Interviewer: The target is a DUF2513 domain-containing protein from Enterobacterales, or possibly one domain of it, and the binder is an antibody Fv.

The target sequence is: MKPDYDIIRKLLGVFLESKRTFITIDDIIKGTDSGIIDEDFLFHFLLIVENGLISNKNLTCNSPEDVGLTFGLNGNIIKFQVPVRLTQSGIDFANALNQKPVLEKVKKELAEAPFTFVKAAAAKIFSKILSDKLGID

The starting heavy and light chains are: VH: EVQLVESGGGLVQPGGSLRLSCAASGFTFSSYFMHWVRQATGKGLEWVSGILNSGYRFYPDSVKGRFTISRENAKNSLYLQMNSLRAGDTAVYYCARRRLGEDVDYNSFDVWGQGTTVTVSS VL: DIQMTQSPSTLSASVGDRVTITCRASQSVDDYLAWYQQKPGKAPKLLIYKADTLESGVPSRFSGSGSGTEFTLTISSLQPDDFATYYCKQSYMVDTFGQGTKVEIK

A model of the two together, with the target as the first chain:
Amino acid sequence: MKPDYDIIRKLLGVFLESKRTFITIDDIIKGTDSGIIDEDFLFHFLLIVENGLISNKNLTCNSPEDVGLTFGLNGNIIKFQVPVRLTQSGIDFANALNQKPVLEKVKKELAEAPFTFVKAAAAKIFSKILSDKLGID
Amino acid sequence: EVQLVESGGGLVQPGGSLRLSCAASGFTFSSYFMHWVRQATGKGLEWVSGILNSGYRFYPDSVKGRFTISRENAKNSLYLQMNSLRAGDTAVYYCARRRLGEDVDYNSFDVWGQGTTVTVSS
Amino acid sequence: DIQMTQSPSTLSASVGDRVTITCRASQSVDDYLAWYQQKPGKAPKLLIYKADTLESGVPSRFSGSGSGTEFTLTISSLQPDDFATYYCKQSYMVDTFGQGTKVEIK
Repeated sequence: MKPDYDIIRKLLGVFLESKRTFITIDDIIKGTDSGIIDEDFLFHFLLIVENGLISNKNLTCNSPEDVGLTFGLNGNIIKFQVPVRLTQSGIDFANALNQKPVLEKVKKELAEAPFTFVKAAAAKIFSKILSDKLGID
Repeated sequence: EVQLVESGGGLVQPGGSLRLSCAASGFTFSSYFMHWVRQATGKGLEWVSGILNSGYRFYPDSVKGRFTISRENAKNSLYLQMNSLRAGDTAVYYCARRRLGEDVDYNSFDVWGQGTTVTVSS
Repeated sequence: DIQMTQSPSTLSASVGDRVTITCRASQSVDDYLAWYQQKPGKAPKLLIYKADTLESGVPSRFSGSGSGTEFTLTISSLQPDDFATYYCKQSYMVDTFGQGTKVEIK
């Protein structure tokens, strides 16, 4: 399974659309097309966790449990409610992916690139868009 | 038999400290998230703290920075360290076990101890 | 914070009565709603979780309903053992109890 940056944009976008600082895993799931924890959600949620894009009220995320997802004894997925926020890097990446030119370039040209490279590239593409809009070099 | 037994309550002066303990038996303690809930005399229930297996700790603003929840899974024990105690912290403190979820954990408290009384007075 | 408001605060009833207690949330809590029973000098006991699911060993005369912001606990035929205080609790975002509803003998 490979990163789908449309899915990542949608998951992170739930935080940007909220009027509250903290939301829950249920709020994130409701923001998906399927509204359930399917393989696409699980894969991308774990990438978001691993890359430090979200955290809990303690400003930590050392495992999926810290943000409301754990695995039962049979390997089944268990969700529960934890107050969750975007980290600063999560906000920056979410805002970058919300720019259509950034998202399209990432999907078209960086589909096979490492995730950390895509984050850095998205930030640079977004910075250029901002510089052009503001007339800054 | 599934049991939770609190201890460590008592009389303490404002600004003082107290450590509550909860001994668990009859279940696999390390598999469960654990909580503290308090109740002042003649008042309702107030959630005070929770702890996940990961060590992530939850607190309401009323006790944040003053109370610390912890656990020792090898001893089947839950703790609440209470510092900078105030008269408003006077209550019965219950240890509570969080019900195991299947697909969803609804954060329901399915087993409770008998409580231990904390009195904060001059 | 999500506020939970119970009504009534006190309810007088006779054995055999149908008793209804309402809990309202200040914002949606979906089905993250539990009901607890507490007798004087005793610890609370879980009755219902997921808004409508009876905990094991709870008599079938208890039922829960609702979702979102409005929830109801119903006792279909009140028994002597049911004179107690009842609390709702939301767990959608942290944990907040309602103020309680005391069910007394009429």

What is the site like?

Designer: It mixes charged helical residues, including D26, D27, K30, E65 and D66, with loop residues such as F22, T24, F80 and Q81. Numbering is sequential along each chain, and any residue not marked heavy or light is the target's. Every structure and binding effect here is a model's prediction, not a measurement. Each candidate is built on, and compared with, the best design so far, called the template.

Interviewer: The first candidate combines heavy L52Y and light Y92W. The leucine packs against E65 and F80. The tyrosine, in CDR-L3, rests on T24, D26 and D27, hydrogen-bonds to D27 and K30, and has a backbone hydrogen bond with Q81. Is predicted binding weaker or stronger?

Designer: Much weaker, most likely. The model cannot place the antibody confidently. Extra bulk may be responsible, but neither substitution can be singled out.

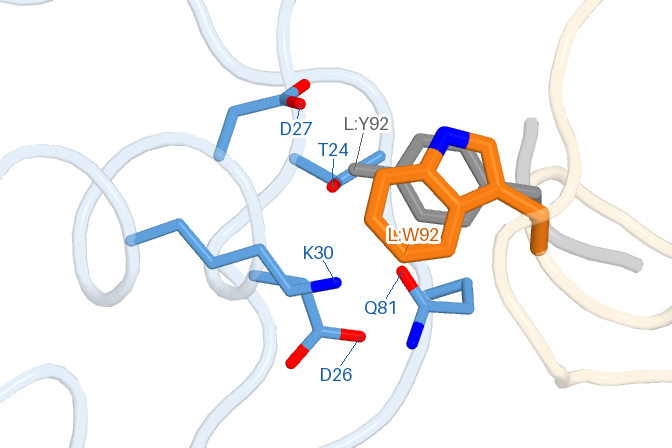
Light Y92W is shown beside target T24, D26, D27, K30 and Q81, with the old side chain gray, the new one orange and the target blue. These views use one predicted model apiece and draw its polar contacts as dashes; the text goes by what most predictions agree on, which may be fewer bonds.

Interviewer: What verdict would you give light Y92K, replacing that same tyrosine?

Designer: Unfavourable; predicted binding falls sharply. Lysine forms a salt bridge with D27 but sits near the like-charged K30. The pose shifts, and heavy F33 leaves E65 and F80. Charge pairing apparently cannot replace the ring's packing and hydrogen bonds.

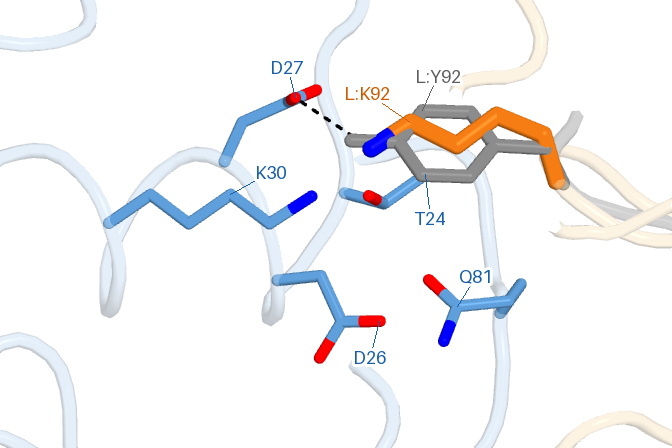
Light Y92K is shown with target T24, D26, D27, K30 and Q81.

Interviewer: Light Y32, in CDR-L1, packs against and hydrogen-bonds to both D26 and Q81. Does light Y32W enhance predicted affinity?

Designer: No, it diminishes it. Tryptophan keeps the packing and the bond to D26, but loses the bond to Q81, while light Y92 stops packing on D26. Tyrosine's size and hydroxyl seem to suit this polar spot better.

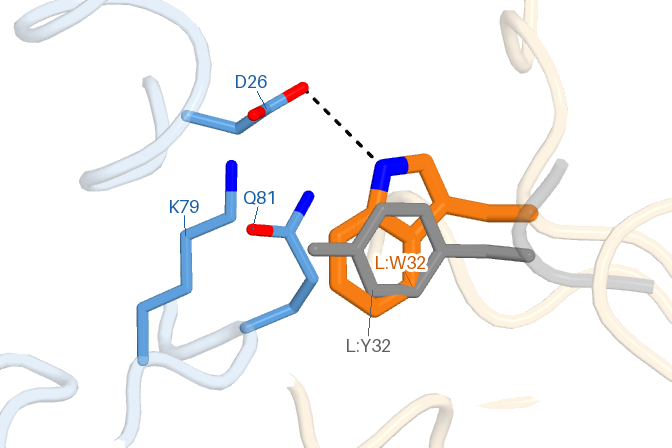
Light Y32W is shown near target D26, K79 and Q81.

Interviewer: Heavy S54, in CDR-H2, touches E65 and hydrogen-bonds to it and D66. What's the predicted outcome of heavy S54T?

Designer: No meaningful shift, so the template stays. Threonine's hydroxyl can still bond to E65, and in an altered pose heavy Y56 bonds to D66, perhaps compensating.

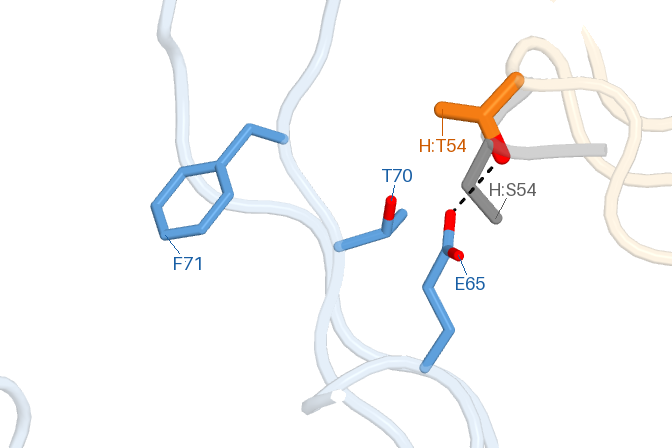
Heavy S54T is shown with target E65, T70 and F71, the old binder overlaid on the new pose.

Interviewer: Next, light Y32N with light V94G. The tyrosine holds D26 and Q81, and the valine grazes K57 and P83. What is the expected outcome?

Designer: Probably greatly diminished binding. Asparagine only brushes Q81, glycine makes no lasting contact, and the pose moves. Losing the ring is a plausible cause, though glycine could also loosen CDR-L3.

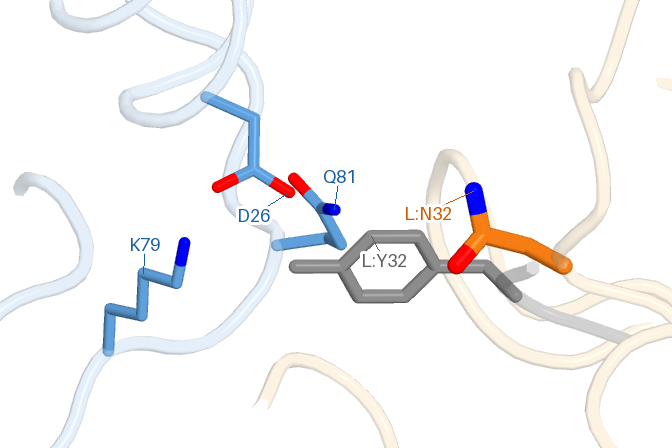
Light Y32N is shown alongside target D26, K79 and Q81.

Interviewer: Heavy L52S replaces the leucine lying against E65 and F80. Would it bind more weakly or more strongly?

Designer: Probably neither; the predictions are roughly equal. Serine hardly reaches E65, but the antibody resettles, with heavy F33 on I78 and heavy Y56 on E65 and D66. Neighbours seem able to cover for the leucine.

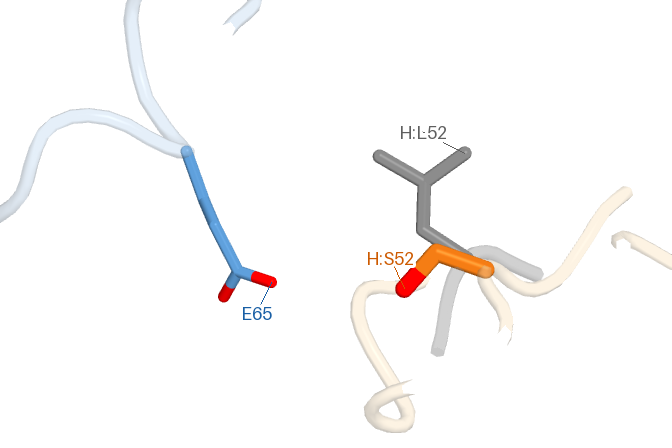
Heavy L52S is shown with target E65, the old binder overlaid on the new pose.

Interviewer: Light D30 forms a salt bridge with K30 but lies near the negative D26. Your verdict on light D30Y?

Designer: Neutral; predicted binding is flat. Tyrosine merely skims D27, and the pose shifts. Removing an attraction and a repulsion together may cancel out.

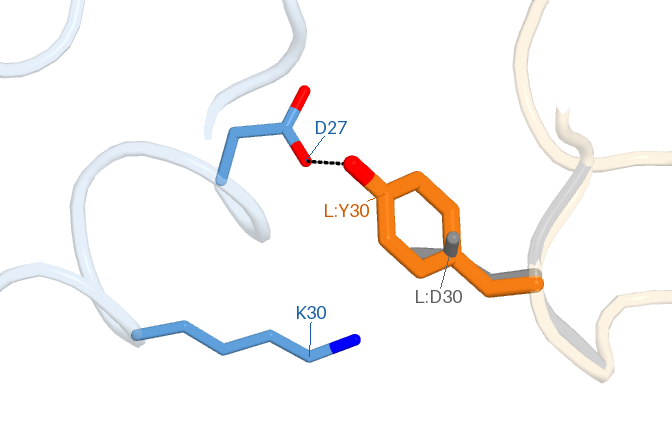
Light D30Y is shown with target D27 and K30, the old binder overlaid on the new pose.

Interviewer: Light M93 nestles against F22, I23, T24 and P83. Does light M93L show enhanced affinity?

Designer: No, it is predicted to be diminished. Leucine keeps only the P83 contact. It is also hydrophobic, but shorter and branched, so methionine's flexible reach probably matters.

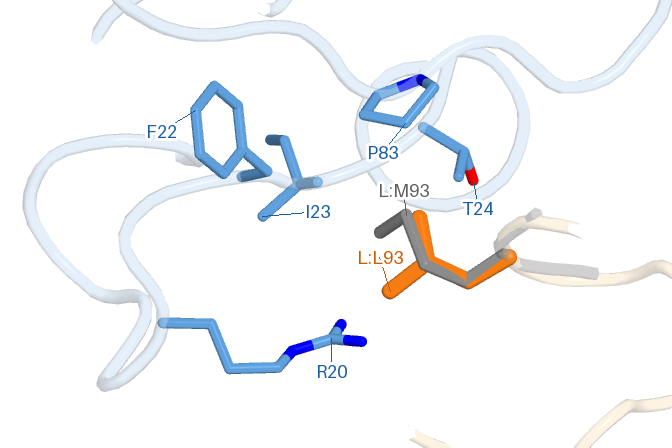
Light M93L is shown among target R20, F22, I23, T24 and P83.

Interviewer: Heavy F33, in CDR-H1, leans on E65 and F80. What's the modelled outcome of heavy F33T?

Designer: No real change. Threonine makes no consistent contact, but the pose adjusts and heavy Y56 packs against both those residues, apparently standing in for the lost ring. The starting design is still the template.

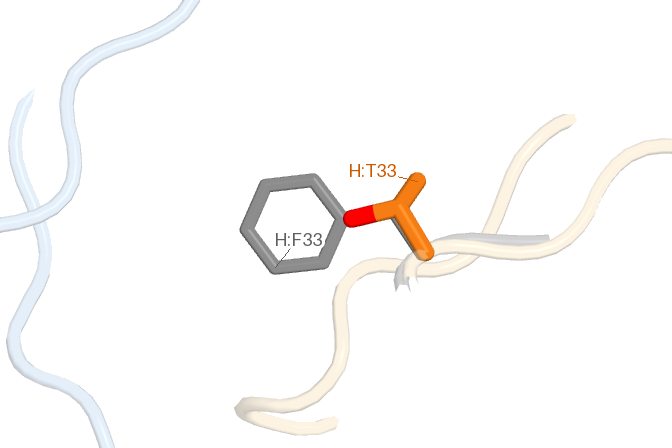
Heavy F33T is shown with the old binder overlaid on the new pose and no target residue close enough to draw.

Interviewer: Heavy R98, in CDR-H3, only just reaches F80. What do you expect from heavy R98V?

Designer: Probably improved binding, making this the new template. Valine has no stable target contact, so the contacts don't directly explain it. The pose changes: heavy F33 leaves E65 and F80, heavy L52 meets T70, and heavy Y56 engages E65 and D66. Removing a long, charged side chain may let the antibody sit better.

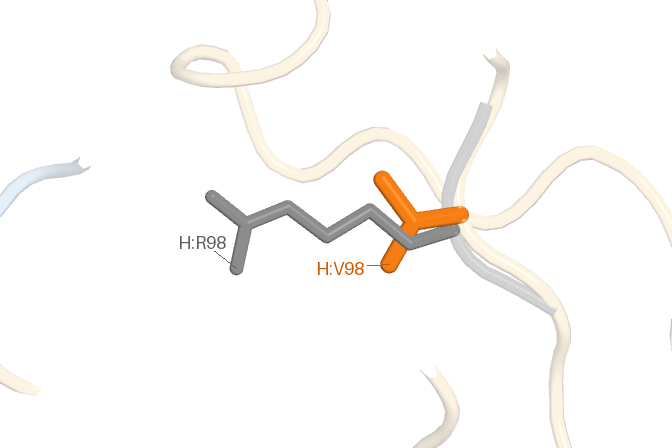
Heavy R98V is shown with the old binder overlaid on the new pose and no target residue within drawing range.

Interviewer: Now heavy N53M with heavy S54T. The asparagine brushes F71, G72 and L73, and the serine hydrogen-bonds to E65. Weaker than the template, or stronger?

Designer: Stronger, the model predicts, and both are carried forward. Methionine packs against I78, while threonine preserves the E65 bond. That hydrophobic contact is an appealing explanation, but heavy S54T was neutral only on the earlier template, so the credit stays with the pair.

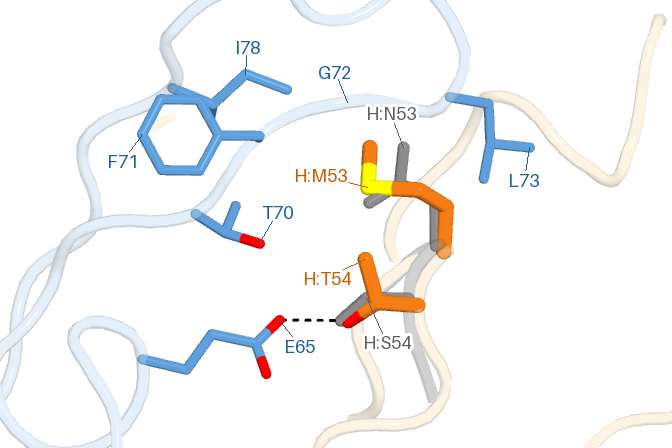
Heavy N53M and S54T are shown with target E65, T70, F71, G72, L73 and I78.

Interviewer: Heavy V104 lightly touches I78 and K79, while light Y32 packs on D26 and Q81 and bonds to D26. What's your verdict on heavy V104E with light Y32S?

Designer: Unfavourable; predicted binding drops steeply. Glutamate scarcely touches K79, serine has no dependable contact, and heavy D105 loses its salt bridge with K79. Either could be responsible: the ring is gone, and the added negative charge may disturb CDR-H3.

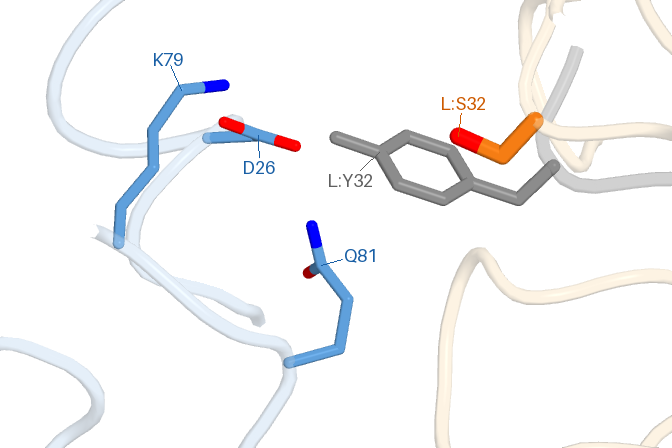
Light Y32S is shown near target D26, K79 and Q81.

Interviewer: Heavy Y56 now lies against E65 and D66 and hydrogen-bonds to D66, while light S91 grazes Q81. Does heavy Y56S with light S91H enhance affinity?

Designer: No, predicted affinity is far lower. The new serine touches and bonds to E65 but misses D66, and histidine still only grazes Q81. Lost aromatic reach could explain it, as could crowding by histidine.

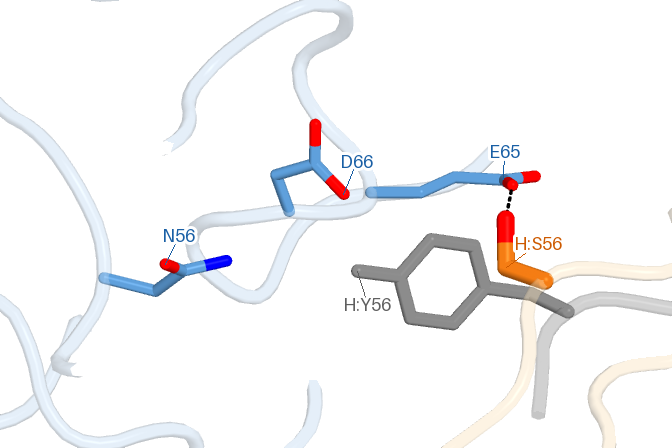
Heavy Y56S is shown with target N56, E65 and D66.

Interviewer: Heavy Y56N with light Y92T replaces both that tyrosine and the one now engaging T24, D27 and Q81. What's the predicted outcome?

Designer: A large reduction, with no reliable pose emerging. Removing a ring from each chain may leave too little to position the antibody, though their shares cannot be separated.

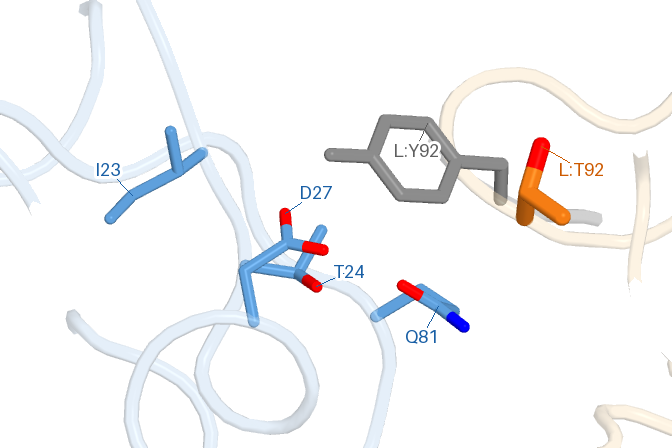
Light Y92T is shown with target I23, T24, D27 and Q81.

Interviewer: And the expected outcome of light Y92Q alone, at that position against T24, D27 and Q81?

Designer: Probably much poorer binding. Glutamine barely meets T24 and Q81 and loses D27, and new hydrogen bonds from light Y32 to K79 and Q81 don't rescue it. The position seems to need a flat ring and a hydroxyl together.

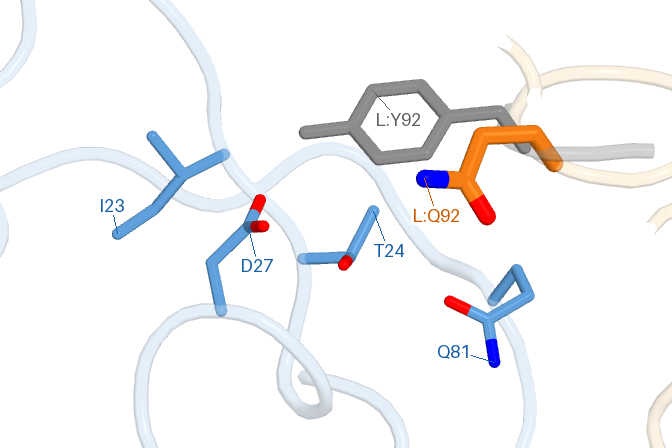
Light Y92Q is shown beside target I23, T24, D27 and Q81.

Interviewer: Heavy F58, in CDR-H2, rests on F80 and V82 in the template. Would heavy F58L bind more weakly or more strongly?

Designer: More strongly, by prediction, so it is kept. Leucine touches both only lightly, but heavy Y56 gains F80, heavy D61 forms a salt bridge with K57, and light M93 gains T24. The smaller side chain may let its neighbours approach.

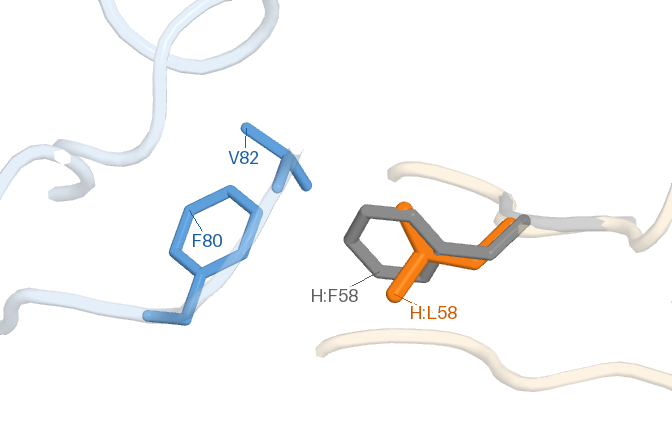
Heavy F58L is shown with target F80 and V82.

Interviewer: Which design is best overall?

Designer: That one, carrying heavy N53M, S54T, F58L and R98V with the light chain unchanged. Its predicted binding is far better than the start's, and its interface is confidently modelled.

Its sequences are: VH: EVQLVESGGGLVQPGGSLRLSCAASGFTFSSYFMHWVRQATGKGLEWVSGILMTGYRLYPDSVKGRFTISRENAKNSLYLQMNSLRAGDTAVYYCARVRLGEDVDYNSFDVWGQGTTVTVSS VL: DIQMTQSPSTLSASVGDRVTITCRASQSVDDYLAWYQQKPGKAPKLLIYKADTLESGVPSRFSGSGSGTEFTLTISSLQPDDFATYYCKQSYMVDTFGQGTKVEIK

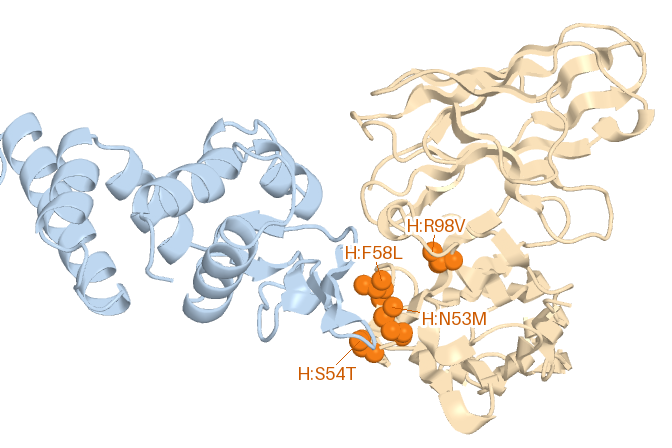
The final complex is shown with the target pale blue, the binder pale orange and side chains differing from the start as orange spheres.

Interviewer: So what does this target want from a binder?

Designer: The predictions favour tyrosine at light 92, against T24 and D27, and at light 32, against D26 and Q81, where it offers both packing and hydrogen bonding. They also favour a long, flexible methionine at light 93, reaching F22, I23, T24 and P83.

On the heavy chain, they favour methionine at 53 against I78, paired with a small hydroxyl side chain at 54 for E65. Heavy Y56 looks worth keeping for E65, D66 and F80, although it is never changed alone. Smaller hydrophobic residues are preferred at heavy 58 and 98, apparently for indirect reasons, and salt bridges to K57 and K79 round out the interface.

Heavy 33, heavy 52 and light 30 each tolerate a substitution in the starting design. What the predictions advise against is replacing those light-chain tyrosines, even with a bigger ring or a residue offering a salt bridge, or shortening light M93.